Recognizing a mixed polar and nonpolar surface on a transposon Pol polyprotein

A protein surface that mixes hydrophobic side chains with charged ones poses a double problem: a partner must cover the oily parts without cutting unpaired charges off from water. The site considered here is such a surface, a mostly helical patch on the retrovirus-related Pol polyprotein from transposon opus of Nephilidae. The binder is an 83-residue helical miniprotein.

Target sequence, possibly a single domain of the polyprotein: MVRLLTVKIPNKSDGWDYFFSSLEKAFASENVSDELKPKVLLCMLGDKVSNLLVNLGEEELKDYESLKQVVLKEYEPSPKIC

Starting binder: SKSPKLQFILDFFKALRSISKKESFKSIAFVLKLAAENLQERLKKYSDDEEVAEKFEKLLEAASENNEEKFYKYLDELIEALE

Predicted starting complex, target first:
Amino acid sequence: MVRLLTVKIPNKSDGWDYFFSSLEKAFASENVSDELKPKVLLCMLGDKVSNLLVNLGEEELKDYESLKQVVLKEYEPSPKIC
Amino acid sequence: SKSPKLQFILDFFKALRSISKKESFKSIAFVLKLAAENLQERLKKYSDDEEVAEKFEKLLEAASENNEEKFYKYLDELIEALE
């Protein structure tokens, strides 16, 4: 089976920019609707989503950009502490 | 009752079915293929129903064949099997 897409959840915290850039390019290539974008993201997060779902409201689950920022806040390193 | 993790997957398939009324088949099939590896992995992890696994594989096959009629047939059957 030939894989059409190579968008994968990063193993390291510094891979999220590449992941979202790749995912967003994929969305644009097929004119994926805004309604589907957050659902696709949640599916691709897999088991990482369980902690996020506890803390998310319905509006955030339906808005791709809001969900993206929640993921970045949770899984990318915070800005410097000092 | 159905686990929250399976319910989430069921809700994803229902969302695809609902939006198919205003989206092209090409877009819907593309989105499924984009999420396919994660969906297959989670279906195996959270469901031991061989019918679910078979229907999902046939759904992916229909997407690869660009067969809209088969795709929505198996999508509907997969939704029913997960209900």

At the outset, binder helix 1 lays F8, F12 and L16 along target L36, K39, V40, L42 and C43. Helix 2 adds F30, V31 and L34, and polar contacts reach target K8, E35 and D47. All structures and effects described here come from a structure prediction model, and binding has not been measured. Each design applies one or more swaps to the current lead, the best binder up to that point, and is compared with it.

1. K26R replaces a helix 2 lysine that rests against target E30. Predicted binding is essentially unchanged, and the starting binder remains the current lead. The arginine forms a salt bridge with target E30, but an ion pair at the edge of a site may gain little over hydration.

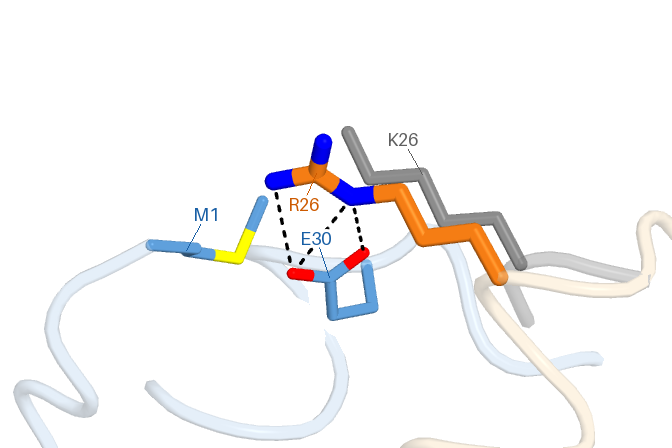
K26R is shown near target M1 and E30, with the old side chain in gray, the new one in orange and target residues in blue. Throughout, dashed lines are the polar contacts of just the one model drawn; the text counts only contacts that most of the models share.

2. N38S shortens a helix 2 asparagine that touches target M44 and hydrogen-bonds to its backbone. The swap is predicted to stabilize the complex and is carried forward. Serine bonds to the backbone of target C43 instead, and binder L34 reaches target V40. A smaller polar group plausibly lets the helix settle closer.

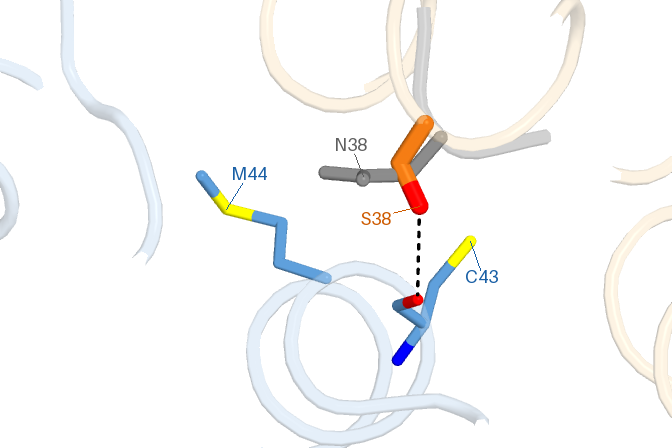
N38S is shown beside target C43 and M44.

3. K22Q/E23T/V31W alters a salt bridge to target E35, a loop hydrogen bond to target S33, and a helix 2 valine seated on target V32, L36 and V40. This design is predicted to destabilize the complex severely and is dropped. No reliable bound arrangement emerges. Tryptophan may be too large for the valine's niche, though the other swaps could contribute.

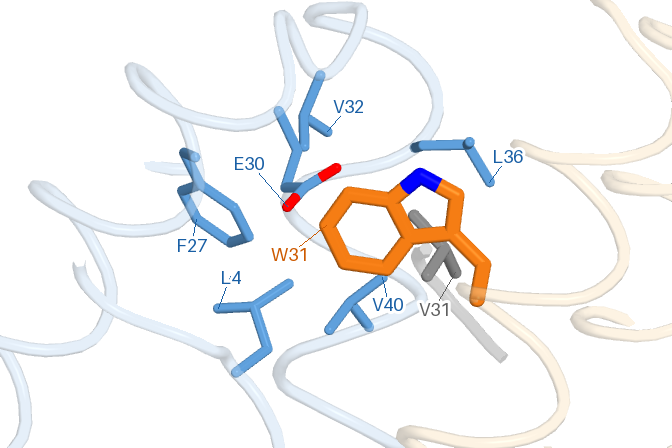
V31W is shown among target residues including V32, L36 and V40.

4. K22D/K26H/S38I changes two lysines paired with target E35 and E30, along with the serine bonded to target C43. The set is predicted to diminish binding greatly, so the current lead stands. Binder D22 finds no lasting partner, H26 hydrogen-bonds to target E30, and I38 leans on target M44. Giving up two ion pairs and a backbone hydrogen bond together is a plausible cause.

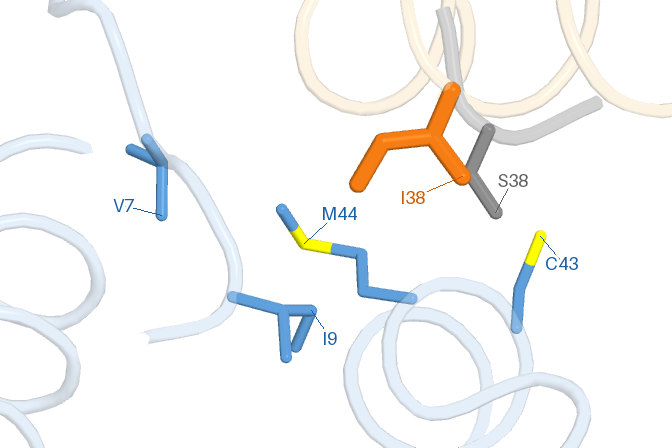
S38I is shown with target V7, I9, C43 and M44.

5. S27W enlarges a helix 2 serine that only grazes target E30, N31 and L36. A large destabilization is predicted, and the serine stays. The model cannot place this binder with confidence. A lightly contacting position can still be cramped, and there is probably no room here for an indole ring.

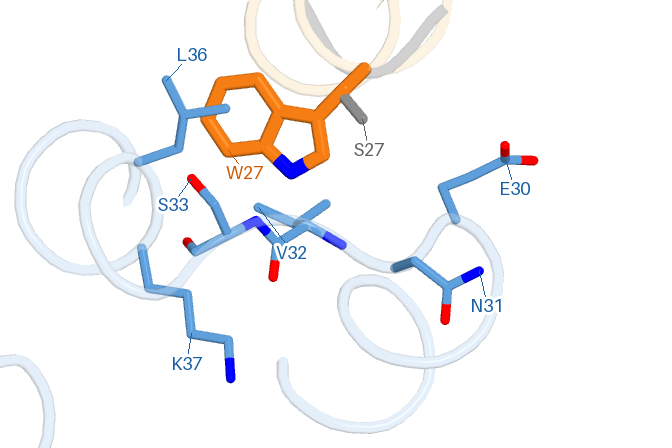
S27W is laid onto the earlier design's pose, near target E30, N31, V32 and L36.

6. I19E puts an acid on helix 1 where isoleucine touches target E35, L36 and K39. It is predicted to boost binding and joins the current lead. Glutamate hydrogen-bonds to target S33, while binder F12 and L16 gain contact with target V40 and L36, respectively. These gains apparently outweigh the nearby like charge of target E35 and several lost contacts, including the salt bridge from binder K22.

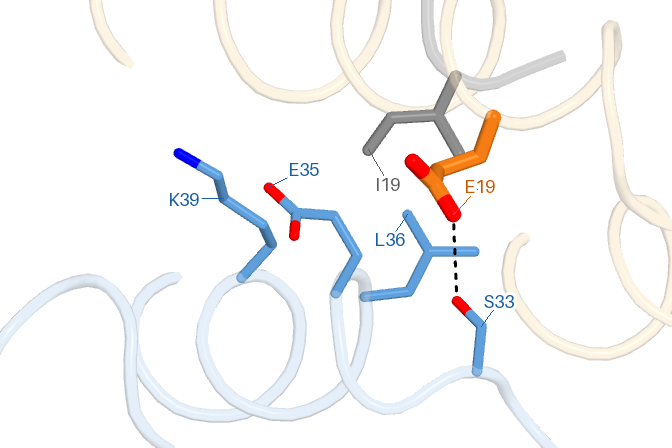
I19E is shown with target S33, E35, L36 and K39.

7. A15E replaces a helix 1 alanine lying against target K39. The swap is predicted to destabilize the complex and is not kept. The glutamate touches that lysine without forming a salt bridge and sits near target E35. The new contacts of binder F12, L16 and E19 from design 6 disappear, suggesting that crowded negative charges shift the helix in this setting.

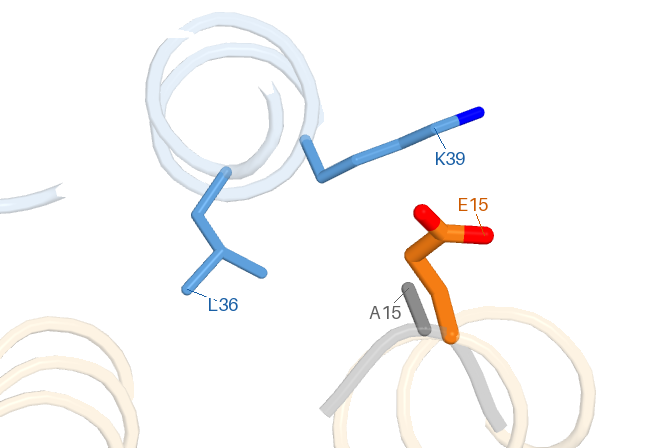
A15E is shown beside target L36 and K39.

8. A15E/V31N/R42L changes the same alanine, the valine on target V32 and L36, and a helix 2 arginine bonded to the backbone of target L42 and C43. Predicted binding is sharply diminished, and the design is set aside. With no dependable docking, the cause is uncertain, although an amide facing a hydrophobic patch is one candidate.

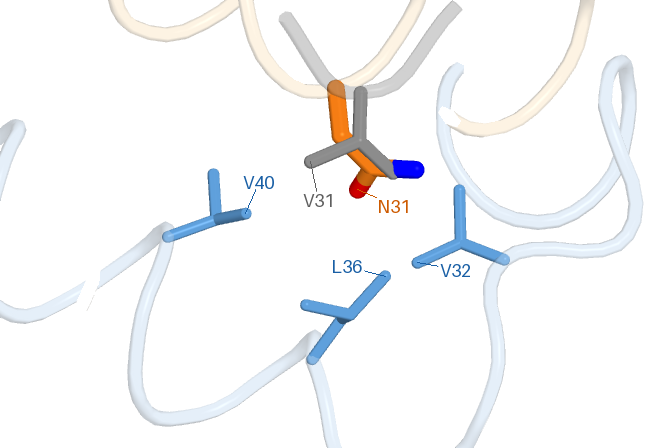
V31N is shown with target V32, L36 and V40.

9. E37W/S38W/Q40I, all on helix 2, replaces a glutamate paired with target K8, the serine touching target C43, and a glutamine with no regular partner. Together they are predicted to destabilize the complex greatly, and none is retained. The ion pair vanishes, and binder W38 bonds to the backbone of target C43, while binder R42 trades its backbone bonds for a salt bridge with target D47. The added bulk may displace the arginine.

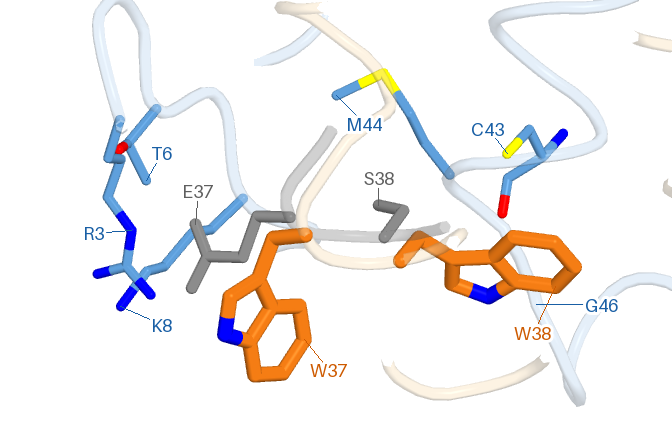
S38W and E37W are shown near target K8, C43, M44 and G46.

10. A15S/S27K/F30E alters the alanine by target K39, the serine skimming target N31, and a helix 2 phenylalanine covering target A26, E30 and V32. The prediction is for much diminished binding, leaving the current lead in place. Binder S15 and K27 gain hydrogen bonds to target K39 and N31, but the new glutamate faces target E30. Exchanging aromatic packing for charge repulsion is a likely, though not isolated, cause.

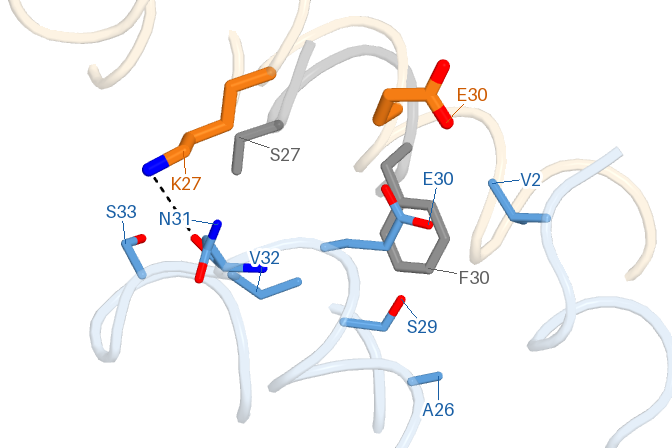
F30E and S27K are shown near target A26, E30, N31 and V32.

11. F12W/K26R/V31D changes the helix 1 ring on target K39, V40 and C43, the lysine by target E30, and the valine on target V32 and L36. The complex is predicted to be strongly destabilized, and the design is discarded. Its bound geometry is unresolved. Since K26R alone is neutral in design 1, suspicion falls on the larger ring or a buried aspartate.

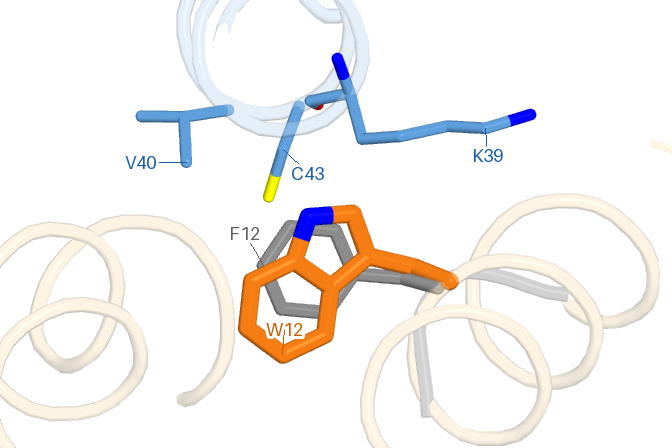
F12W is laid onto the earlier design's pose, beside target K39, V40 and C43.

12. V31N alone replaces the valine that contacts target V32 and L36. It is predicted to diminish binding, so valine stays. Asparagine still meets both residues and also target V40, while binder K5 loses its salt bridge to target D47. The amide probably sheds water without receiving hydrogen bonds in return.

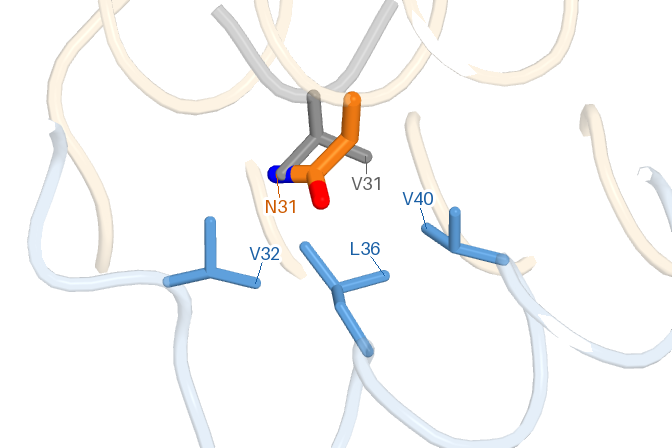
V31N is shown against target V32, L36 and V40.

13. K5H/A36G/L39I swaps the helix 1 lysine paired with target D47 and, on helix 2, a noncontacting alanine and a leucine on target C43. This combination is predicted to stabilize the complex and becomes the current lead. Histidine hydrogen-bonds to target S50, and isoleucine keeps the leucine's contact. Binder F8 moves from target C43 to V49 and L53, and binder P4 also meets target L53. Broader hydrophobic coverage may explain the gain, which cannot be assigned to one swap.

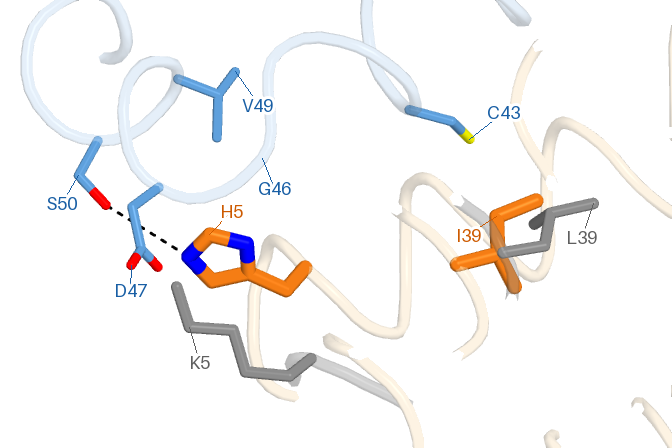
K5H and L39I are shown with target C43, D47, V49 and S50.

14. A15E/S20R/R42L changes the alanine on target K39, a helix 1 serine without a steady partner, and the arginine now touching target G46 and paired with target D47. The trio is predicted to boost binding, and all three are carried forward. Binder E15 lies along target E35, L36 and K39, the leucine rests on target G46, and R20 makes no lasting contact. Added packing by binder F12 on target L36, and binder L34 on target V7 and M44, may help. The contrast with designs 7 and 8 suggests that context matters, though A15E itself need not be beneficial.

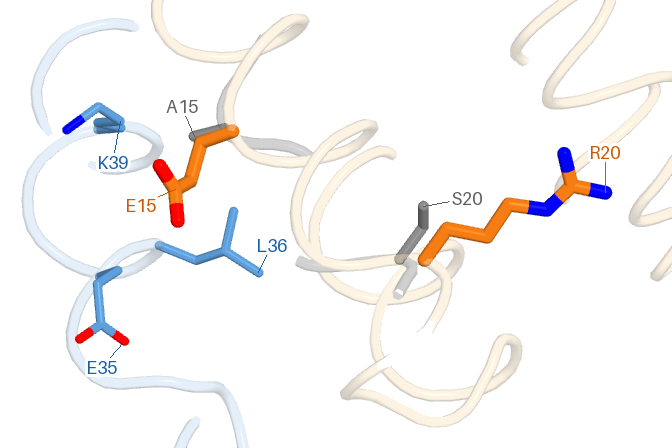
A15E and S20R are shown with target E35, L36 and K39.

15. H5S/F8Y/K26R replaces the histidine bonded to target S50, the ring among target L42, V49, L53 and L61, and the lysine paired with target E30. Destabilization is predicted, and the current lead holds. Serine loses the hydrogen bond and tyrosine loses target L53, while arginine preserves the salt bridge. The two helix 1 swaps therefore seem the likelier causes.

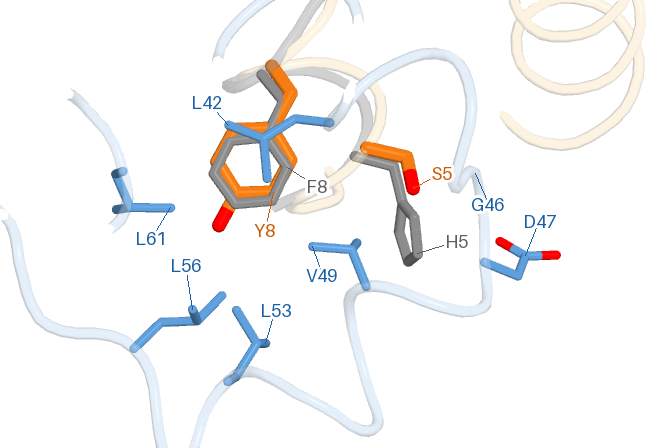
F8Y and H5S are shown near target L42, D47, V49, L53 and L61.

16. D11S/F12S/V31L alters a helix 1 aspartate brushing target K39, the ring spanning target L36, K39, V40 and C43, and the valine on target V32, L36 and V40. These swaps are predicted to diminish binding drastically and are left behind. The model offers no trustworthy placement. Removing the ring probably leaves a gap, and leucine may fit the valine's niche poorly.

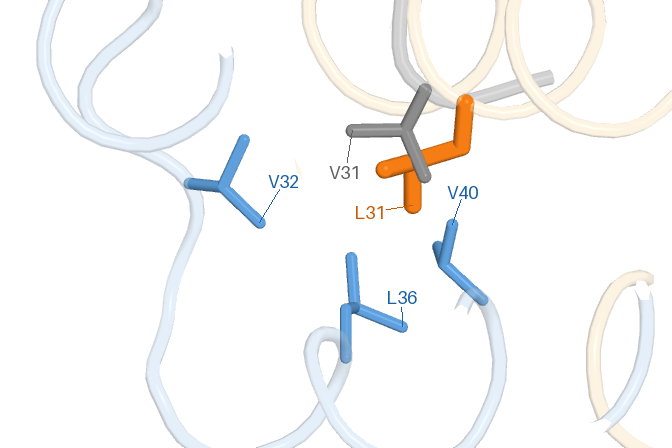
V31L is shown with target V32, L36 and V40.

17. K2L/E37D/E80S shortens the glutamate paired with target K8 and changes two noncontacting residues, in the opening loop and helix 4. Predicted stability is about the same, and the current lead is retained. Aspartate no longer holds target K8, which suggests that this salt bridge contributes little and that its loss does not explain design 9.

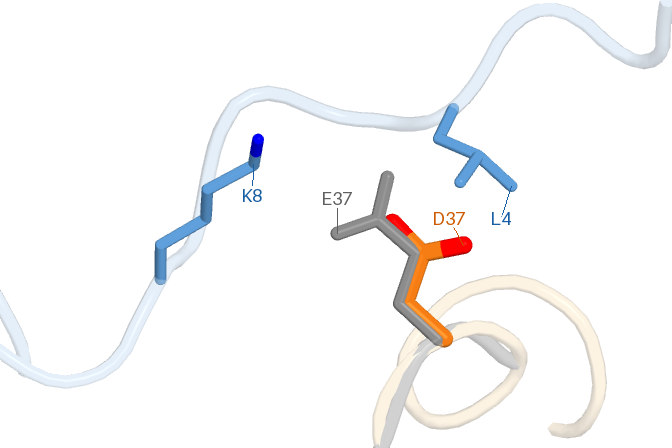
E37D is shown near target L4 and K8.

18. E15D/E19F/V31T changes the glutamate along target E35, L36 and K39, the glutamate bonded to target S33, and the valine on target V32, L36 and V40. The design is predicted to destabilize the complex substantially and is not adopted. Aspartate gains a salt bridge to target K39, but phenylalanine cannot keep the hydrogen bond and threonine loses target V40. Binder P4 and F8 also leave target L53, so the disturbance seems to travel along helix 1.

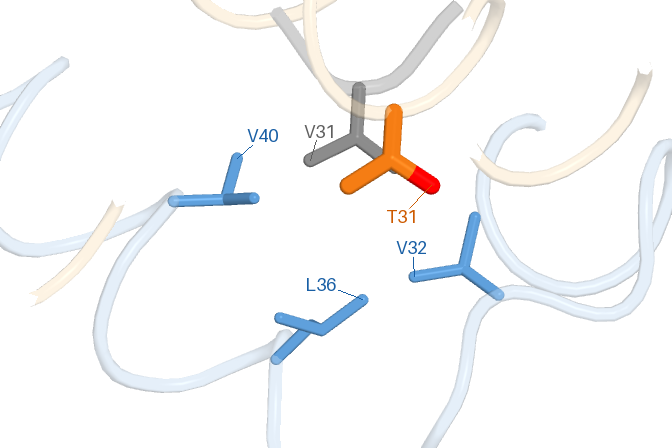
V31T is shown beside target V32, L36 and V40.

19. E19K reverses the charge of the residue that bonds to target S33, touches target L36 and lies near target E35. No appreciable change in binding is predicted, and glutamate stays. Lysine forms a salt bridge with target E35 but gives up the other two contacts, apparently an even exchange.

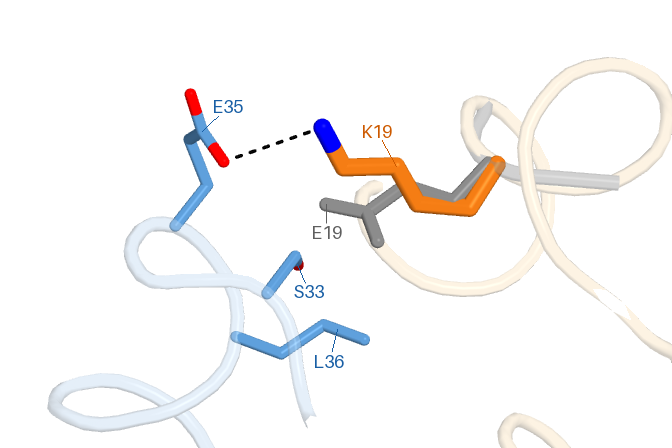
E19K is shown with target S33, E35 and L36.

The best binder overall is design 14, which carries K5H/A15E/I19E/S20R/A36G/N38S/L39I/R42L. It is predicted to bind far better than the starting binder, and its interface is modelled with confidence.

Final binder: SKSPHLQFILDFFKELRSERKKESFKSIAFVLKLAGESIQELLKKYSDDEEVAEKFEKLLEAASENNEEKFYKYLDELIEALE

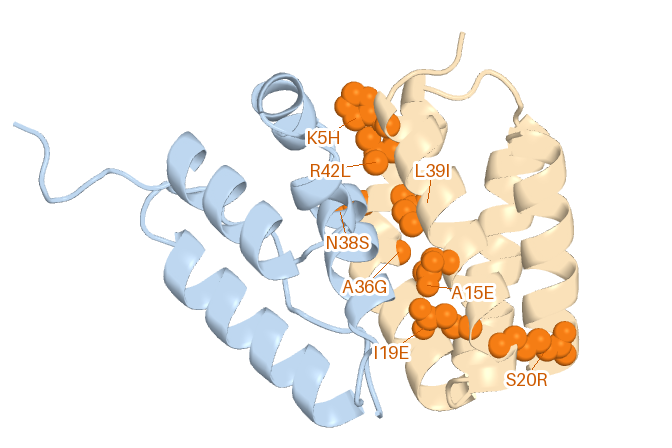
The whole final complex is shown with the target in pale blue, the binder in pale orange and side chains that differ from the start as orange spheres.

For this target, the predictions favor a hydrophobic face shared between two helices. Binder F8 covers target L42, V49, L53 and L61, while binder F12 covers target L36, K39, V40 and C43. Binder L16, F30, V31, L34 and I39 extend that face. Phenylalanine is the supported choice at 8, 12 and 30, although its replacements appear only alongside other swaps. Position 31 seems to need a compact nonpolar side chain: every design lacking the valine fares worse, with only asparagine tested alone.

Around this face, the predictions favor serine at binder positions 27 and 38, where it can hydrogen-bond to the target backbone, and a long polar side chain of either charge at 19. Histidine at 5, glutamate at 15 and leucine at 42 are supported only within their combinations. Binder K26, E37 and K45 pair with target E30, K8 and D47, yet designs that mainly add or remove one peripheral salt bridge change predicted binding little. What the predictions disfavor is bulk at the two serines, and charge or polarity in place of the central hydrophobic side chains.